# Reading a minibinder interface on a DUF86 protein, swap by swap

One isoleucine on the target offers a binder both a greasy side chain to lean on and a stretch of backbone to hydrogen-bond with. It belongs to a DUF86 domain-containing protein from Cyanobacteriota, which a 77-residue minibinder meets with its second and fourth helices. All structures and outcomes here are computed predictions, untested by experiment.

Target sequence: MNSREAGYLWDMVEAITNIQEFIQDISLEEYSKSLLLQSAVERQLEILGEAARRIPDTFQQKHTKIDWRGIIGLRNIISHQYDQVQPEIVWNIITVRLSPLLEQLQSLLPPLPQ

Starting binder: MSEKSRRADAKRPPRMRRQAAQIRRAFAERLEDIRDLPGYESIAESFADSVDESKDAGGLVRAFYEHQRRIRAVLSQ

Structure prediction before any mutation:
């Protein structure tokens, strides 16, 4: 794994951990009422997808437990092009799908300094 | 959008209709990747049925990701 690939993986980890910090002790109801929080989460999801898109296909093919296409495709779900992004859709993604992804990403990287 | 899907939408709350619309639009962009390939119609129909049957946001998200995996399989052939 070269330093560019490691950098993109760290960007993905950082985006996920930022989202988890933003929503710590937050309910779906509170999230749904906060346009500021929704905007912050959506921005981190965009960063996550972009970082994943920049990881080479050869690396992605070696790590098929990670749903690379699903991560990259988050832009389609969170796009504001036609309608407002529905908070319940995003909430399901960030509460159900991100923790397993974080574990997989961390297994590919050395632990962060404490 | 099919008449069947319009009838399913007529029976669901407005918030669910908006959520379904979001997921349908996102998936339509994925379907374009396989428009001329075998499996296009089968995947499109299965996705529409899954969305019509979904009862909440979790079901809609599941429909999206399960059918995106099928698109990936077609592209890998």
């Amino acid at each position: 794994m070269n330093s560019r690939e490691a950098g993109y993986l760290w960007d993905m980890v950082e985006a996920i951990t930022n989202i988890q910090e933003f929503i710590q002790d937050i309910s779906l109801e509170e999230y749904s009422k906060s346009l500021l929080l929704q905007s912050a989460v959506e921005r981190q999801l965009e960063i996550l997808g972009e970082a994943a898109r920049r990881i080479p296909d050869t690396f992605q093919q070696k790590h098929t437990k990670i749903d690379w296409r699903g991560i990259i495709g988050l832009r389609n779900i969170i796009s504001h092009q036609y309608d407002q992004v529905q908070p319940e859709i995003v909430w399901n993604i960030i509460t159900v799908r991100l923790s397993p992804l974080l574990e997989q990403l961390q297994s590919l990287l050395p632990p962060l300094p404490q | 959008m099919s008449e069947k899907s319009r009838r399913a939408d007529a029976k669901r709350p407005p918030r669910m209709r908006r959520q379904a619309a979001q997921i349908r639009r996102a998936f339509a962009e994925r379907l374009e990747d396989i428009r001329d390939l075998p499996g296009y119609e089968s995947i499109a129909e299965s996705f529409a049925d899954s969305v019509d049957e979904s009862k909440d946001a979790g079901g809609l998200v599941r429909a999206f990701y399960e059918h995106q995996r099928r698109i990936r399989a077609v592209l890998s052939q």

That isoleucine is target I77, set in a mostly helical site with both nonpolar and charged side chains. Every swap is made in the binder, and each mutant is compared with the current lead, initially the starting design.

## 1. Y65G

Binder Y65, on helix 4, rests against target G70, I77 and R97. When it comes to Y65G, predicted binding gets worse.

The mutant cannot be placed reliably on the target. Glycine probably leaves bare the surface that the ring covered, and its flexibility may loosen the helix.

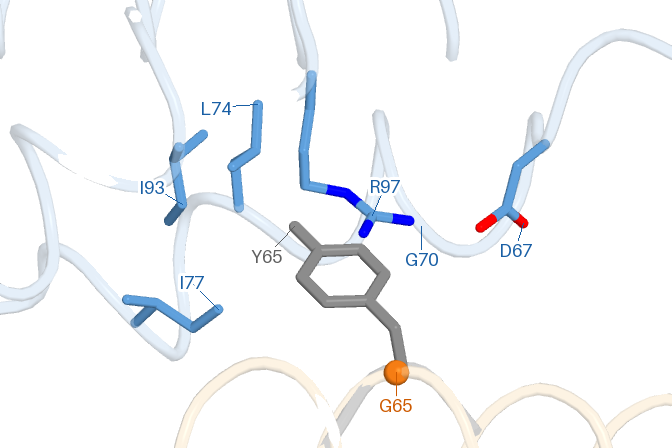
Y65G is overlaid on the lead's pose near target G70, I77 and R97, with the old side chain gray, the new residue orange and target residues blue. Throughout, dashed lines are the polar contacts of just the one model drawn; some don't hold up in repeat predictions, and the text doesn't count them.

## 2. F64I

Consider F64I, which replaces a helix 4 ring lying against target I77. Relative to the current lead, predicted affinity is lowered.

No dependable pose emerges. Isoleucine is still hydrophobic, but it is shorter and branches near the backbone, so it may not reach I77 as the ring does.

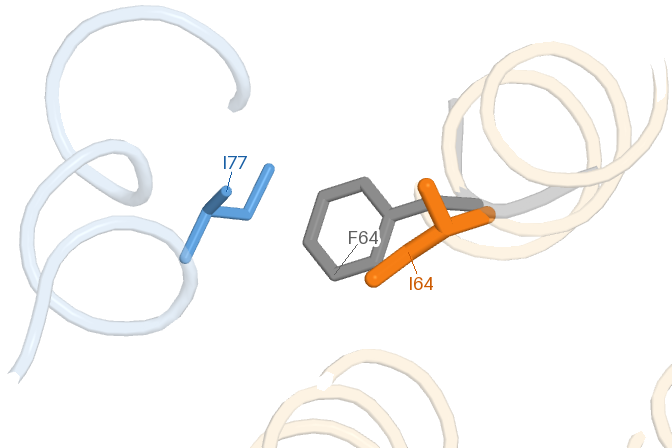
F64I is superimposed on the lead's pose beside target I77.

## 3. L60Y

Binder L60, also on helix 4, touches target I89. Following L60Y, the modelled complex is less stable.

Its geometry is uncertain, but a plausible reading is that leucine matches the size and nonpolar character of this spot better than a rigid ring tipped with a hydroxyl.

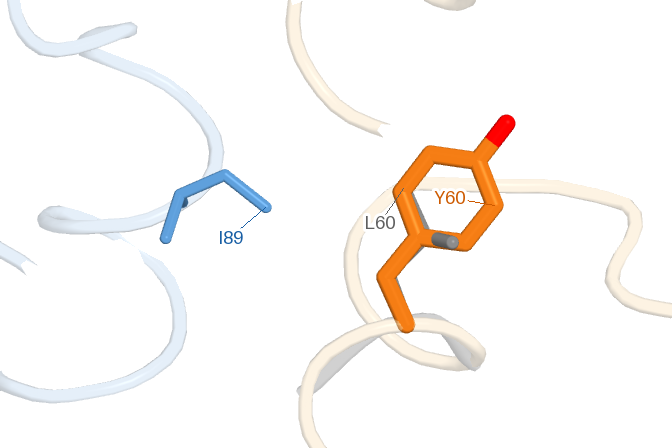
L60Y appears in the lead's pose next to target I89.

## 4. G58S

Binder G58, on helix 4, only grazes target N92. With G58S, binding is predicted to get worse.

So faint a contact does not explain the loss, and the mutant has no trustworthy pose to inspect. There may be little room for a side chain here.

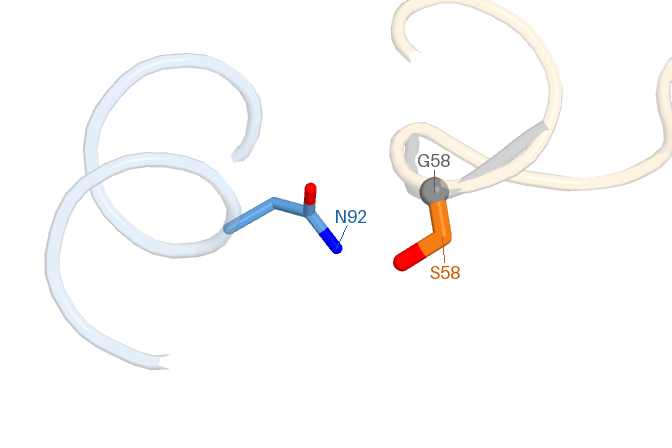
G58S is laid onto the lead's pose beside target N92.

## 5. Q22F

Consider Q22F, on helix 2. The glutamine hydrogen-bonds to the backbone of target I77 and Q86 and nestles against Q86 and I89. The swap lowers the computed affinity.

The binder's placement becomes unclear. A phenylalanine side chain cannot make those hydrogen bonds, which is the likely cost. The starting design remains the current lead.

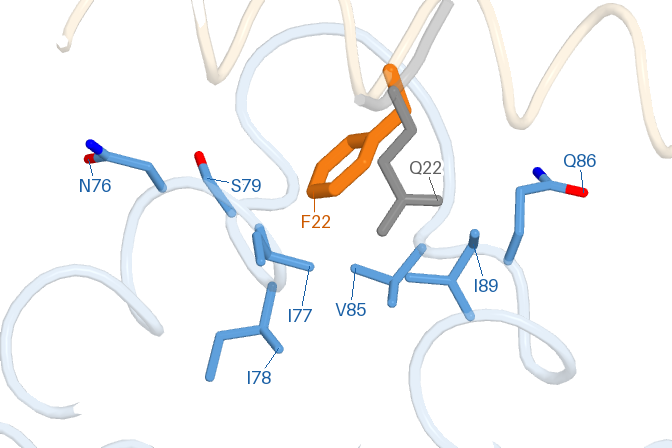
Q22F is overlaid on the lead's pose among target I77, V85, Q86 and I89.

## 6. R72A

Binder R72, on helix 4, forms a salt bridge with target D67. Following R72A, the complex is predicted to be far more stable, and this mutant becomes the current lead.

A72 itself just brushes target R69. Elsewhere, binder Q68 settles against that arginine and binder R30 gains a hydrogen bond to target N76, while binder A57 loses touch with target I89. Removing a long, positive side chain near target R69 may relieve crowding or repulsion. A salt bridge alone does not show that a residue is helping.

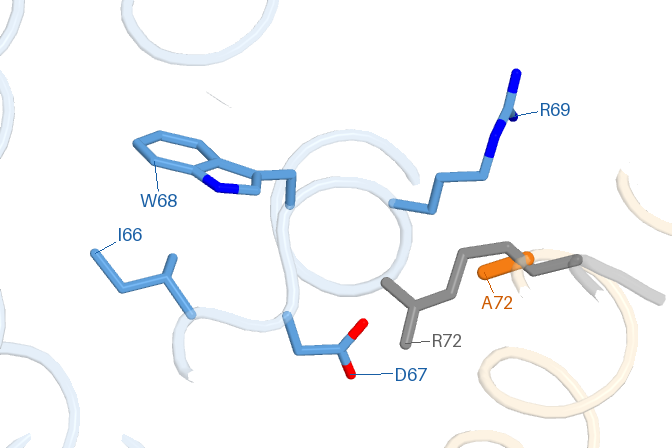
R72A is shown with target D67, W68 and R69.

## 7. Q22I

In the new lead, binder Q22 still bonds to the backbone of target I77 and Q86. As for Q22I, predicted binding gets far worse.

No convincing arrangement is found. Isoleucine offers nonpolar bulk, but presumably leaves those backbone groups without a partner.

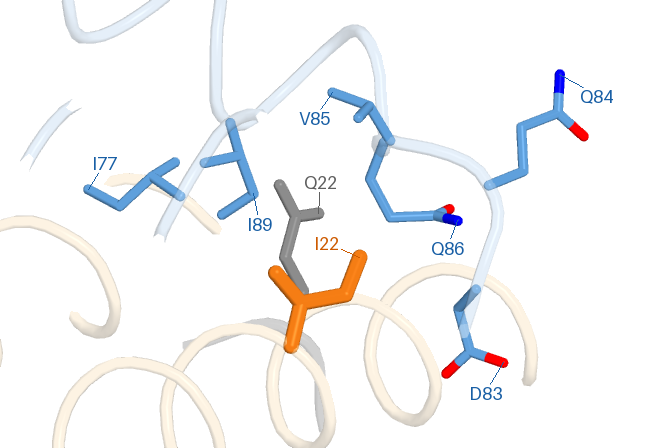
Q22I is superimposed on the lead's pose near target I77, Q86 and I89.

## 8. Q22F with A72 in place

Consider Q22F again, now removing the same backbone-bonding glutamine from a binder that carries R72A. Relative to the current lead, expected affinity is greatly lowered.

This time the ring can be located, against target I77, V85 and Q86. The hydrogen bonds are gone, and binder R18 and Q68 lose their respective contacts with target Q86 and R69. Filling the space appears to be a poor substitute for matching its polar groups.

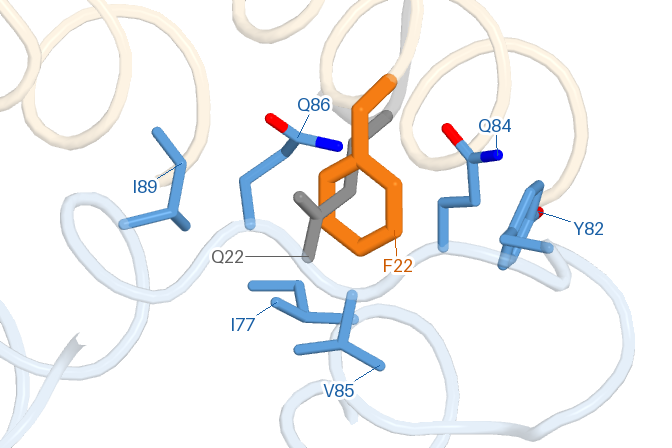
Q22F is shown among target I77, V85 and Q86.

## 9. E29P and V61A

Binder E29, on helix 2, touches and hydrogen-bonds to target N76, while V61, on helix 4, sits among target I89, N92, I93 and R97. Following E29P and V61A, the modelled complex is far less stable.

There is no reliable pose, and either swap could be responsible. Proline tends to disrupt a helix, and alanine would fill less of the space that valine occupies.

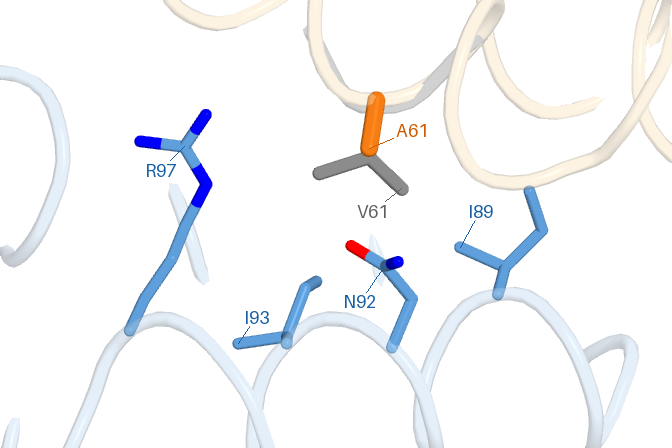
V61A is laid onto the lead's pose with target I89, N92, I93 and R97.

## 10. Q19V and Y65Q

Binder Q19, on helix 2, lies against target Q86 and I89 and hydrogen-bonds to E88. Binder Y65 contacts target G70 and R97. When it comes to Q19V with Y65Q, predicted binding gets much worse.

The new contacts are uncertain. Valine lacks glutamine's reach and polar tip, while glutamine at 65 lacks a broad aromatic face. Both losses may matter, but this mutant cannot separate them.

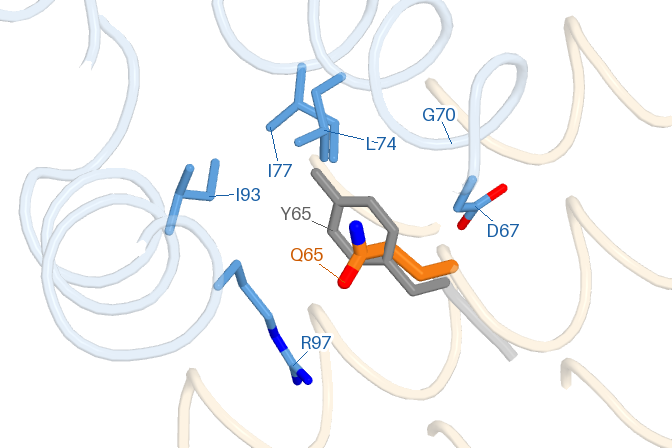
Y65Q is shown near target G70, I93 and R97.

## 11. Q22A

Consider Q22A, which trims the glutamine reaching the backbone of target I77 and Q86 down to a methyl group. Computed affinity falls sharply.

The mutant has no well-defined position on the target. Since small, branched and aromatic replacements all lose, the missing hydrogen-bonding amide is a likelier common cause than size.

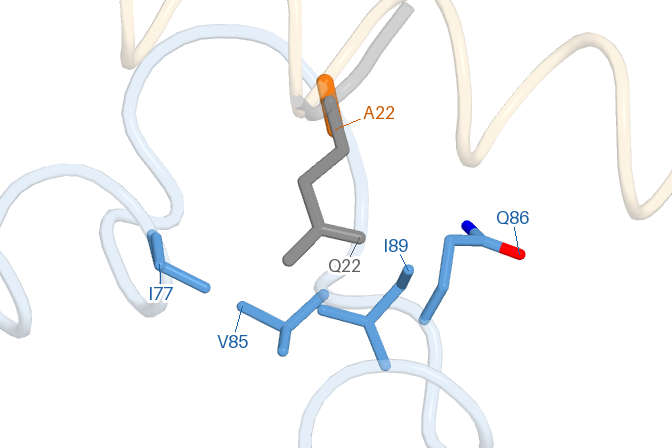
Q22A is overlaid on the lead's pose beside target I77, V85, Q86 and I89.

## 12. Q19S and Y65F

Binder Q19 meets target Q86, E88 and I89, and binder Y65 meets target G70 and R97. Following Q19S and Y65F, the complex is predicted to be less stable.

S19 still touches target Q86 and I89 but loses the bond to E88, while F65 lies against target G70, L74 and R97. Although unchanged, binder Q22 loses its bond to the target I77 backbone and its packing against Q86 and I89. That disturbance may explain the decline, though this mutant alone cannot assign it to either swap.

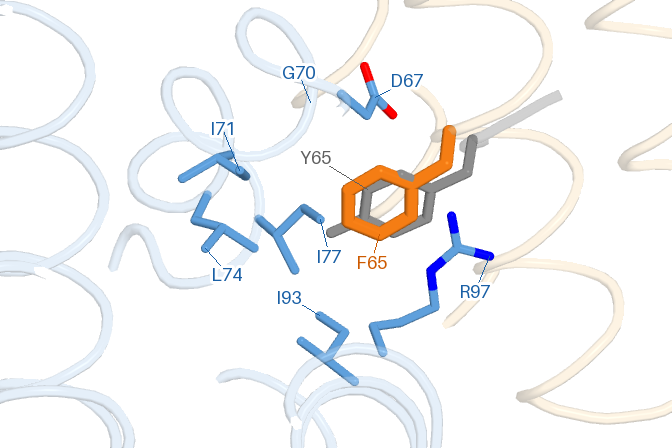
Y65F is shown with target G70, L74 and R97.

## 13. L60S

Binder L60 leans on target I89 in the current lead. With L60S, modelled binding gets far worse.

No clear pose results. Small, polar serine probably cannot cover I89. Together with L60Y, this suggests a preference for a medium-sized aliphatic side chain.

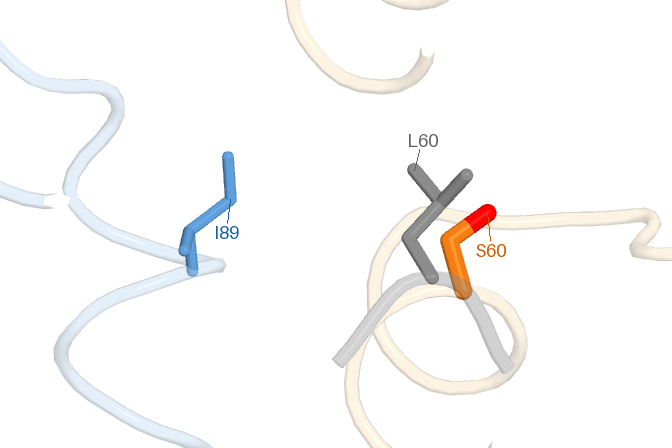
L60S is shown beside target I89.

## 14. Y65F

Consider Y65F alone, which removes only the hydroxyl from the ring facing target G70 and R97. Predicted affinity is greatly raised, and this mutant, which retains R72A, becomes the current lead.

F65 keeps those neighbours and adds target I93, while binder I23 reaches target I77. Binder R30 trades its hydrogen bond to target N76 for backbone-mediated bonding with target R69, and binder E29 no longer packs against N76. The hydroxyl was probably costly to bury in this largely nonpolar patch. Mutant 12 differs from this one only by Q19S, which points to the serine as its liability.

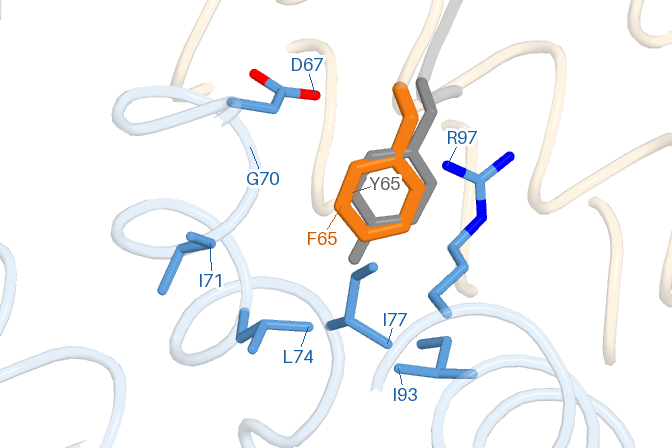
Y65F is shown among target G70, I93 and R97.

## 15. Q19Y and F65H

Binder Q19 now rests on target Q86 and I89, and F65 on target G70, I93 and R97. Following Q19Y and F65H, the computed complex is much less stable.

Neither new side chain can be placed with confidence. Histidine is smaller and more polar than phenylalanine, and tyrosine may crowd position 19, but their separate effects are unknown.

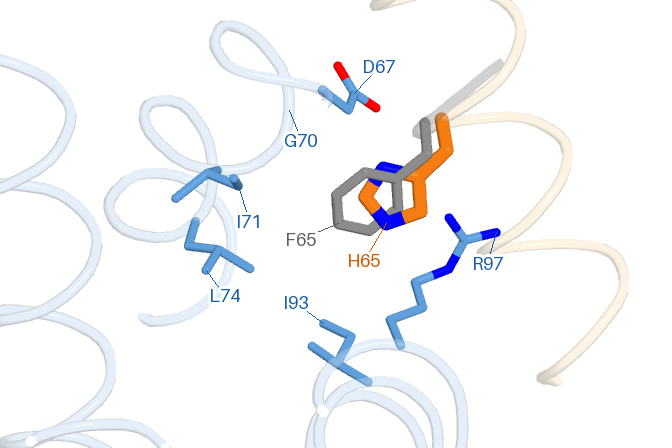
F65H is superimposed on the lead's pose near target G70, I93 and R97.

## 16. R30D and R69A

Binder R30, on helix 2, hydrogen-bonds with target R69 and touches G73 and N76, but its positive charge lies close to those of target R69 and R75. The binder's own R69, on helix 4, contacts target D67 and bonds to the backbone of target T64. When it comes to R30D with R69A, predicted binding gets better, and both swaps are kept.

D30 forms a salt bridge with target R75 and a hydrogen bond to N76, whereas A69 makes no lasting contact. Binder A26 gains a backbone hydrogen bond to target N76, binder E29 exchanges its bond there for packing, and binder F64 reaches target G70. Binder Q22 and R25 lose packing against target I89 and D83, respectively. Turning repulsion into attraction is a plausible reason for the gain, but neither swap is tested alone.

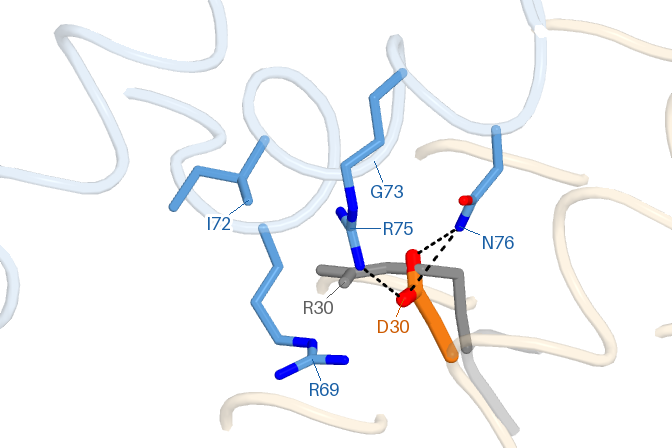
R30D is shown with target R69, G73, R75 and N76.

## What the target asks of a binder

The best design overall carries R30D, Y65F, R69A and R72A. It is predicted to bind far better than the start, with a confidently modelled interface.

Final binder: MSEKSRRADAKRPPRMRRQAAQIRRAFAEDLEDIRDLPGYESIAESFADSVDESKDAGGLVRAFFEHQARIAAVLSQ

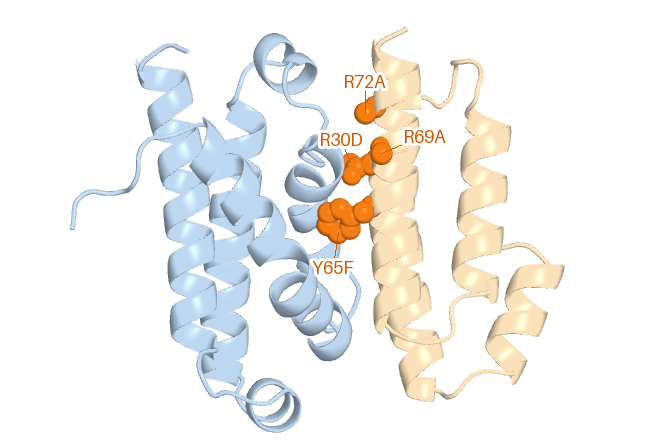
The whole final complex shows the target in pale blue and the binder in pale orange, with side chains that differ from the start as orange spheres.

On binder helix 4, the predictions favor a well-fitted hydrophobic face: leucine at 60 against target I89, phenylalanine at 64 against target I77, and phenylalanine at 65 over target G70 and R97. Binder V61 belongs to this face too, though it is only changed as part of a pair. At 58, glycine fares better than serine.

On helix 2, they favor specific polar partners. The clearest is glutamine at 22, bonding to the backbone of target I77 and Q86. Glutamine is also preferred to serine at 19, near target E88, and the best design presents aspartate at 30 to target R75 and N76.

The predictions argue against nonpolar replacements at 22, tyrosine or serine at 60, and losing the rings at 64 and 65. They also suggest matching charge locally. Binder R15 and R25 pair with target E88 and D83, but near target R69 and R75, small or acidic side chains appear to serve better than arginine.